The target is a minor tail protein from Caudoviricetes, the tailed bacteriophages, and the sequence shown may be just one domain of it.

Target sequence: MKTPMTGPVAKNLIHGQQAVTTTAAALPSNLLVNGVRVRNGGTTEVVYIGKSGVTTANGYPLAPGESVHVPVDNTNLVFVIAGATGSTISYLGN

The binder is an antibody Fv that starts as: VH: QVQLQESGPGLVKPSQTLSLTCTVSGGSIDEKYLAWSWIRQPPGKGLEWIGVIGSKGSTDYSPSLKSRVSISWDTSKNQFSLKLSSVTPADTAVYYCARLDLLTLGKAWDYWGQGTMVTVSS VL: QSALTQPPSVSGTPGQSVTISCAGANNNIGNDNRLSWYQQLPGTAPKLMIYKVSKRPSGIPDRFSGSKSGNTASLTISGLQAEDEADYYCASVDDDKTPVFGTGTKLTVL

The site spans the target's loop residues Gly42 to Val46, Ala63, Pro64 and Gly83 to Gly86, along with strand residues Arg39, Tyr48, Pro61, Gly65 and Glu66. Binder residues carry H: or L: for the heavy or light chain, and target residues have no prefix. Numbering is sequential along each chain. Every structure and binding effect described here is computed, not measured.

## Design 1: H:S55D/L:R34L

H:Ser55 hydrogen-bonds to the Pro64 backbone, while L:Arg34 forms a salt bridge with Glu45 and rests against Gly83. Do these substitutions make the modelled binder less sticky?

Result: Yes, it is predicted to be far less sticky, and the starting design stays. The variant cannot be placed reliably on the target. Leucine cannot keep the salt bridge, and aspartate may sit poorly beside a backbone carbonyl, so either could be responsible.

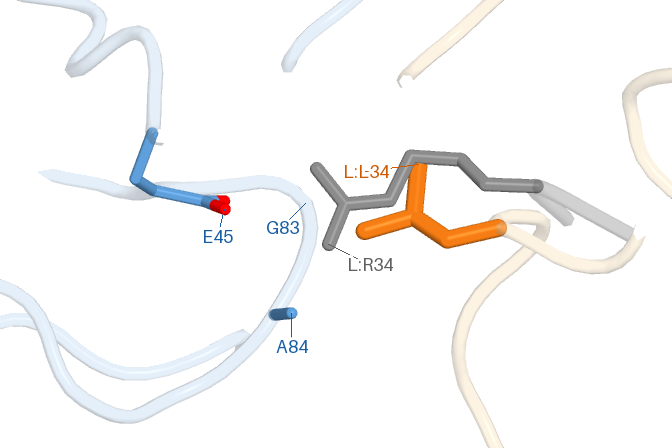
L:R34L near Glu45, Gly83 and Ala84, with the old side chain gray, the new one orange and target residues blue. In every panel, a dashed line is a polar contact in that particular model; the text goes by what most predictions agree on, which may be fewer bonds.

## Design 2: H:L102Q

H:Leu102, in CDR-H3, lies against Thr44 and Pro64. Can glutamine go here without an expected loss of binding?

Result: No, predicted binding drops sharply. No dependable binding position emerges. A polar amide is probably a poor partner for the proline ring and threonine methyl group.

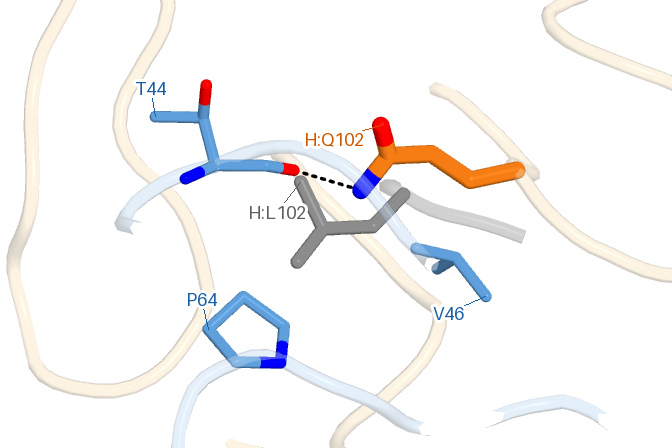
H:L102Q with target residues Thr44, Val46 and Pro64.

## Design 3: H:L102F/L:D32N

H:Leu102 contacts Thr44 and Pro64, whereas L:Asp32 only grazes Gly83. Is this pair good or bad for predicted binding?

Result: Very bad, by the prediction. The complex has no well-defined arrangement. Phenylalanine is nonpolar but may be too bulky for leucine's place, though the light-chain substitution could also contribute.

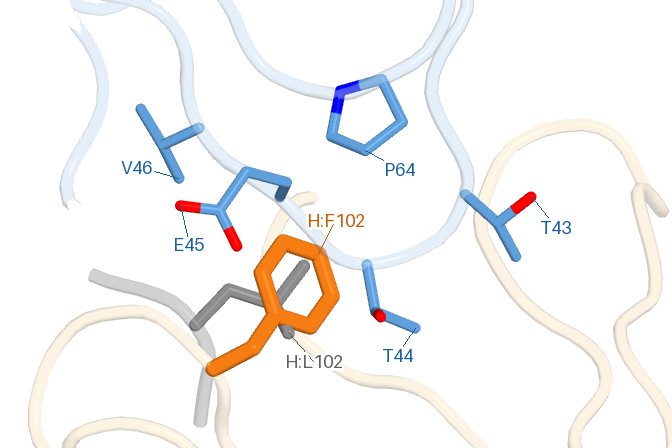
H:L102F with target residues Thr43 to Val46 and Pro64.

## Design 4: H:G54R

H:Gly54, in CDR-H2, just brushes Thr43. Can arginine here be regarded as beneficial for modelled engagement of the target?

Result: No, it is predicted to be highly detrimental. The binder's placement becomes uncertain, perhaps because a long side chain has no room where glycine sits.

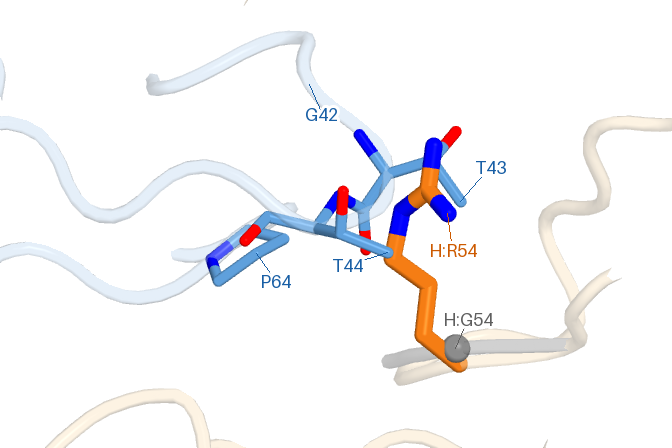
H:G54R laid onto the earlier design's pose, beside Gly42, Thr43, Thr44 and Pro64.

## Design 5: H:L100V

H:Leu100, in CDR-H3, leans on Thr44. Is valine a gain or a loss for predicted binding?

Result: Seemingly a large loss in computed binding. There is no trustworthy complex to inspect, but the shorter valine may fail to reach Thr44, or its branching near the backbone may disturb the loop.

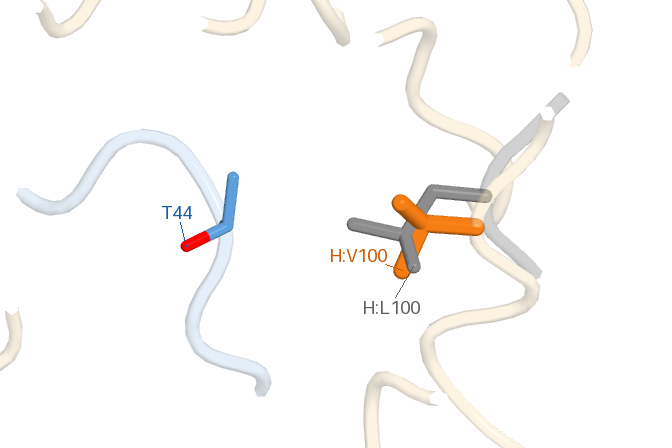
H:L100V with target residue Thr44.

## Design 6: H:L102R

Arginine replaces H:Leu102, the neighbor of Thr44 and Pro64. Is the binder expected to become less sticky?

Result: Yes, much less sticky in the prediction. It finds no reliable position on the target. Together with the glutamine and phenylalanine variants, this suggests a need for both leucine's nonpolar character and its shape.

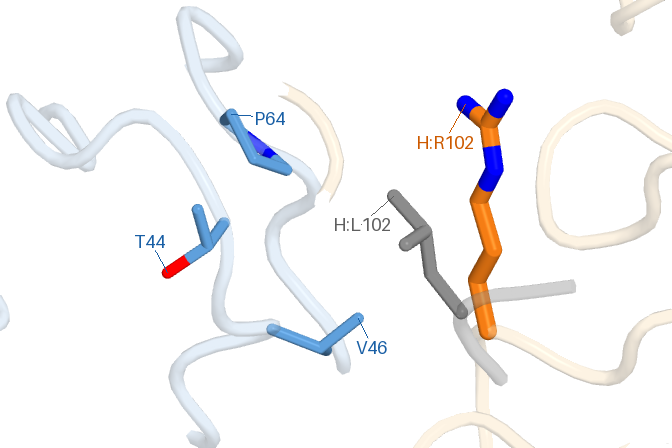
H:L102R with target residues Thr44, Val46 and Pro64.

## Design 7: H:K56L/H:L103V

H:Lys56 lies along Gly65, and H:Leu103 contacts Val46 and Tyr48. Can both substitutions be made without worrying about predicted binding?

Result: No, binding is expected to fall steeply. The bound arrangement is too uncertain to show why. Valine may fall short of its nonpolar partners, or leucine may suit the target backbone poorly.

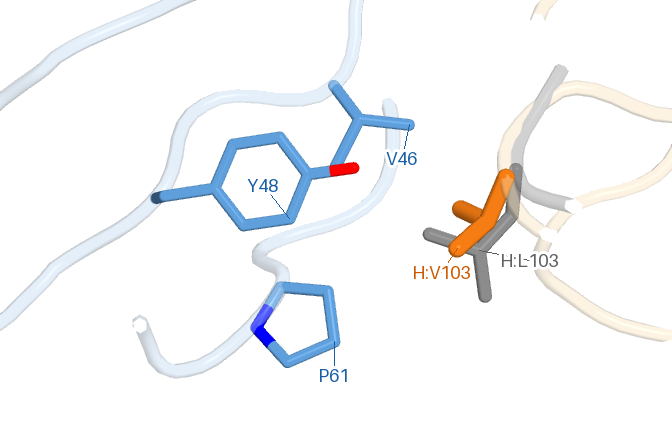
H:L103V with target residues Val46, Tyr48 and Pro61.

## Design 8: H:K56G/H:L103E

Glycine replaces H:Lys56 beside Gly65, and glutamate replaces H:Leu103 beside Val46 and Tyr48. Good or bad for modelled binding?

Result: Neither. Predicted binding is about the same, and the starting design remains the best so far. H:Gly56 makes a backbone-to-backbone hydrogen bond with Pro64, H:Glu103 hydrogen-bonds to Tyr48, and H:Ser58 gains a bond to the Gly42 backbone. These polar contacts may offset the lost packing.

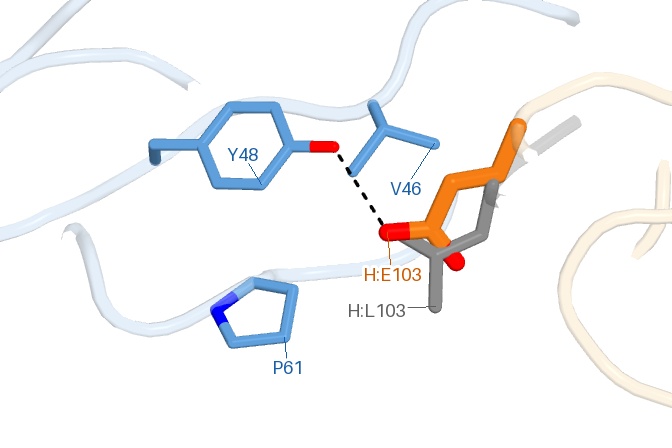
H:L103E with target residues Val46, Tyr48 and Pro61.

## Design 9: H:K56H

H:Lys56, in CDR-H2, rests on Gly65. Does histidine count as beneficial for computed engagement?

Result: Yes, it is predicted to be beneficial, and this becomes the best design so far. H:His56 hydrogen-bonds to the backbones of Gly42 and Pro64 and fits against Pro64 and Gly65. Its compact ring offers both polar nitrogens and a flat face, which probably lets it bridge these stretches of the target.

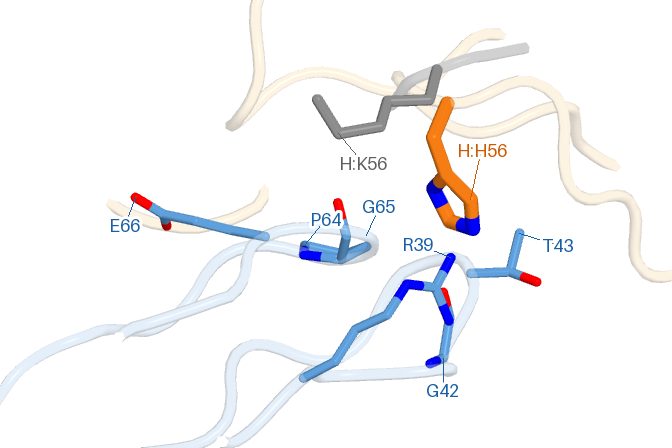
H:K56H with target residues including Gly42, Pro64 and Gly65.

## Design 10: H:K32R/H:G54T

With H:K56H carried forward, H:Lys32 contacts Ala63 and forms a salt bridge with Glu66, while H:Gly54 skims Thr43. Is this pair a predicted gain or loss?

Result: Seemingly a loss in modelled binding. H:Arg32 keeps lysine's contacts, H:Thr54 presses on Thr43, and H:Leu103 reaches Pro61. However, the hydrogen bonds from H:His56 to Gly42 and H:Ser58 to Thr43 disappear, as does the contact of H:Tyr33 with Val46. Crowding by threonine is plausible, but its effect is not isolated.

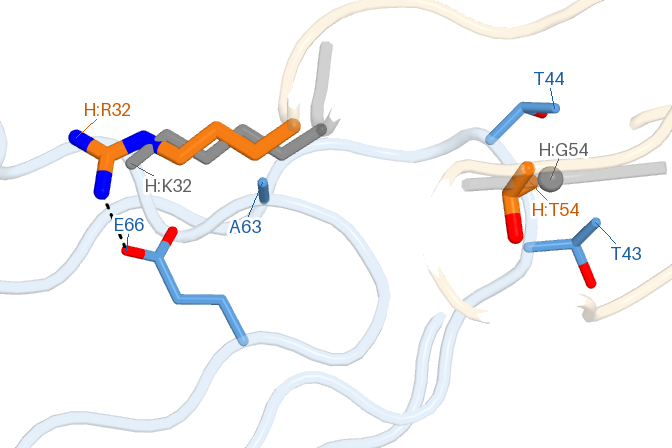
H:K32R/H:G54T with target residues Thr43, Thr44, Ala63 and Glu66.

## Design 11: H:G54D

Only H:Gly54 changes, at its faint contact with Thr43. Does aspartate make the modelled binder less sticky?

Result: Yes, it is predicted to be less sticky than the best design so far. H:Asp54 meets Thr43, but the bonds from H:His56 to Gly42 and H:Ser58 to Thr43 are again lost. Arginine, threonine and aspartate differ in charge, so the likely common problem is having a side chain here at all.

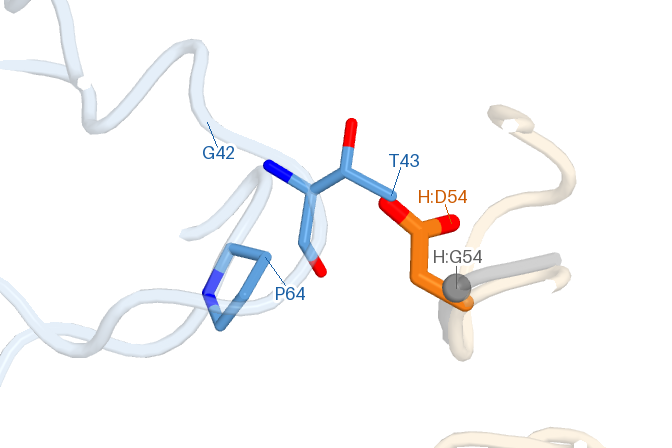
H:G54D with target residues Gly42, Thr43 and Pro64.

## Design 12: H:L103W/L:R34Y

In the best design so far, H:Leu103 touches Val46, and L:Arg34 pairs with Glu45 and contacts Gly83. Can these aromatic residues go in without an expected cost to binding?

Result: No, predicted binding drops greatly. H:Trp103 hydrogen-bonds to Tyr48 and lies against Pro61. L:Tyr34 hydrogen-bonds to Glu45 and contacts Gly83 and Ala84. Elsewhere, H:His56 trades its Pro64 backbone bond for one to Gly65, H:Lys107 settles against Glu45, and L:Asn31 bonds to the Gly83 backbone. The lost salt bridge may outweigh these additions, though tryptophan could also be at fault.

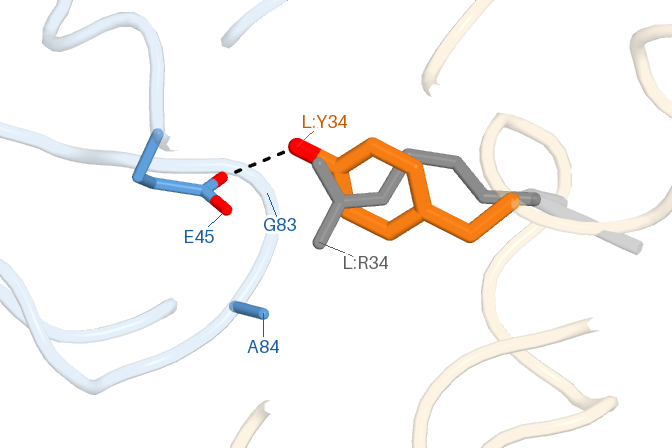
L:R34Y with target residues Glu45, Gly83 and Ala84.

## Design 13: H:S58A/L:D32M

H:Ser58 sits against Thr43 and hydrogen-bonds to it, while L:Asp32 now makes only glancing contact with the target's Thr56. Good or bad for predicted binding?

Result: Good. Computed binding improves, and both substitutions join H:K56H in the best design so far. H:Ala58 still touches Thr43 without the hydrogen bond, L:Met32 has no lasting target contact, and L:Lys97 loses its contact with Gly86. These contacts do not explain the gain, and neither substitution can be credited alone.

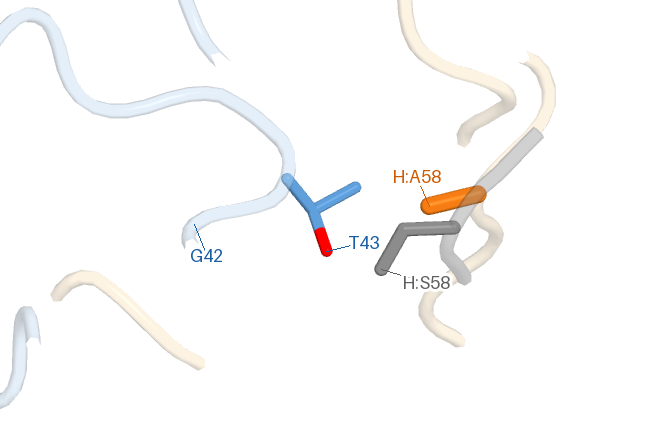
H:S58A with target residues Gly42 and Thr43.

## Design 14: H:H56R/H:A58S

H:His56 bonds to the Gly42 and Pro64 backbones and lies over Pro64 and Gly65, while H:Ala58 touches Thr43. Can this pair be regarded as beneficial for modelled engagement?

Result: No, it is predicted to be detrimental. H:Ser58 regains its hydrogen bond to Thr43, but H:Arg56 only skims Pro64 and Gly65. Losing histidine's bridge is a likely cause, although the return to serine may contribute.

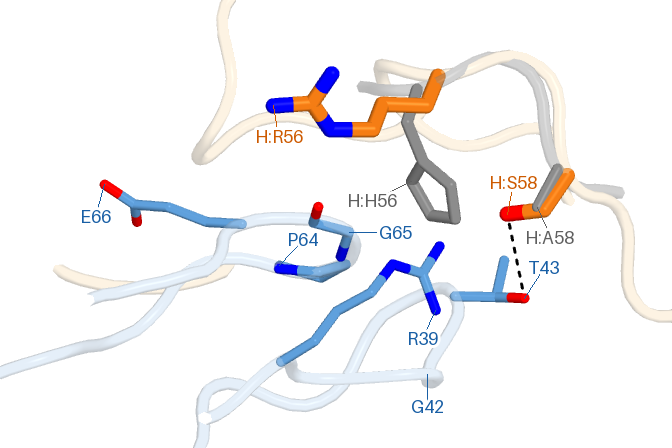
H:H56R/H:A58S with target residues including Gly42, Thr43, Pro64 and Gly65.

## Design 15: L:R34F

L:Arg34, in CDR-L1, forms a salt bridge with Glu45 and rests on Gly83. Is phenylalanine a gain or a loss for computed binding?

Result: Seemingly a heavy loss in predicted binding. L:Phe34 keeps the Gly83 contact and L:Lys97 regains Gly86, but the salt bridge is gone. This single substitution points to the positive charge as important, consistent with the leucine and tyrosine variants.

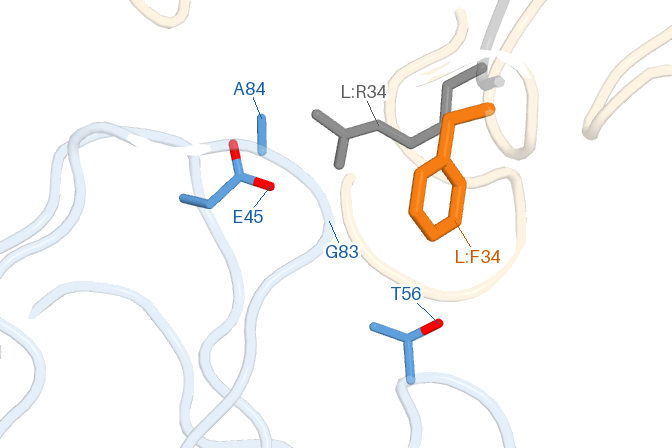
L:R34F with target residues Glu45, Thr56, Gly83 and Ala84.

## Design 16: H:Y33F/H:K107R

H:Tyr33 lies against Val46, Pro61 and Ala63 and hydrogen-bonds to the Pro61 backbone. H:Lys107 touches and hydrogen-bonds to Thr44 and forms a salt bridge with Glu45. Is this variant expected to be less sticky?

Result: Yes, it is less sticky in the prediction. H:Phe33 keeps the ring contacts but loses the backbone bond, while H:Arg107 preserves lysine's interactions and adds packing against Glu45. The missing hydroxyl is a plausible cause, but the substitutions are not tested separately.

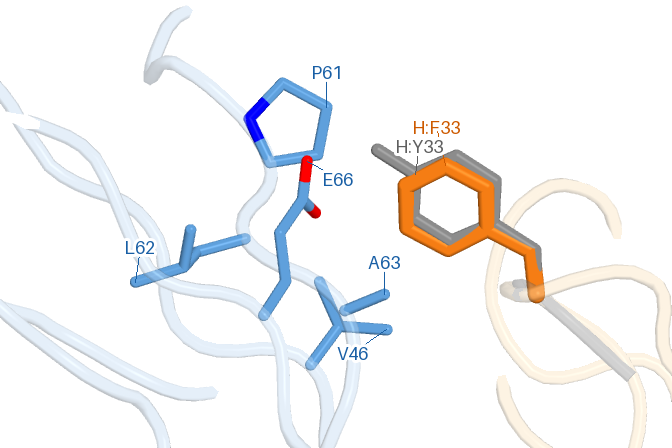
H:Y33F with target residues including Val46, Pro61 and Ala63.

## Design 17: H:L103P

In the best design so far, H:Leu103 leans on Tyr48. Can proline go here without an expected loss of binding?

Result: No, predicted binding drops. H:Pro103 contacts Val46 instead, and H:Tyr33 loses its bond to the Pro61 backbone. Proline's rigid backbone may reshape CDR-H3 enough to shift that tyrosine.

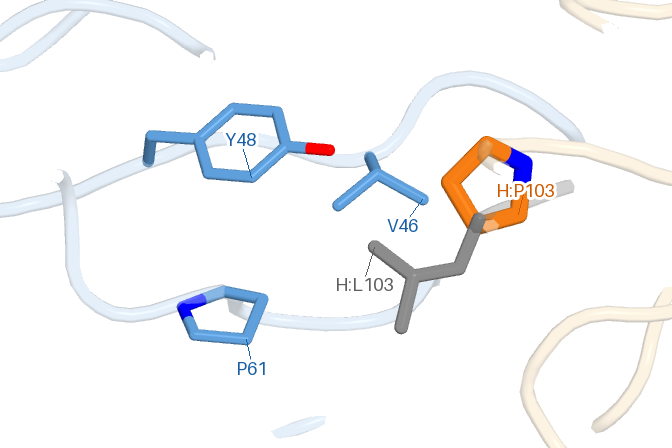
H:L103P with target residues Val46, Tyr48 and Pro61.

## What the target wants

The best design overall is design 13, carrying H:K56H/H:S58A/L:D32M. It is predicted to bind far better than the start, with a confidently modelled interface.

Final sequence: VH: QVQLQESGPGLVKPSQTLSLTCTVSGGSIDEKYLAWSWIRQPPGKGLEWIGVIGSHGATDYSPSLKSRVSISWDTSKNQFSLKLSSVTPADTAVYYCARLDLLTLGKAWDYWGQGTMVTVSS VL: QSALTQPPSVSGTPGQSVTISCAGANNNIGNMNRLSWYQQLPGTAPKLMIYKVSKRPSGIPDRFSGSKSGNTASLTISGLQAEDEADYYCASVDDDKTPVFGTGTKLTVL

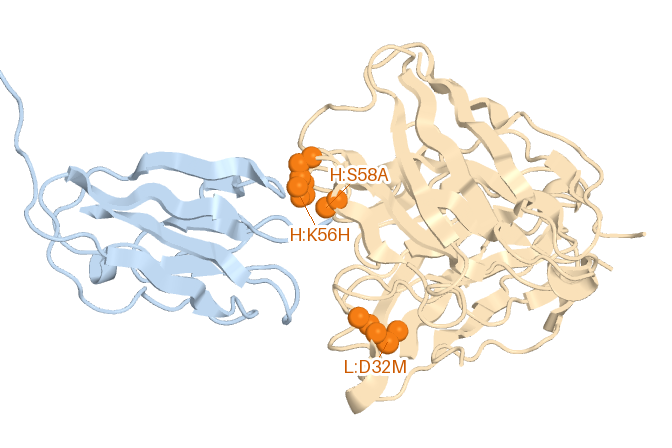
The whole final complex, with the target pale blue, the binder pale orange and side chains that differ from the start as orange spheres.

The predictions favor leucines at H:100 and H:102 against Thr44, with the latter also covering Pro64. They favor positive charge facing the target's glutamates, most clearly L:Arg34 at Glu45. H:Lys107 and H:Lys32 also keep their salt bridges in the best design, although removing their charge is untested.

The target's backbone offers further anchors, met best by histidine at H:56 and apparently by the tyrosine hydroxyl at H:33. Alanine at H:58 and methionine at L:32 are favored as a pair, for unclear reasons. Leucine remains the safest choice at H:103, though glutamate is tolerated alongside H:K56G.

The predictions argue against adding a side chain at H:Gly54, shortening H:Leu100, putting polar or bulkier residues at H:102, placing proline at H:103 or removing the charge of L:Arg34. Extra contacts alone do not ensure better predicted binding, especially when they come at the cost of a salt bridge or a hydrogen bond to the target's backbone.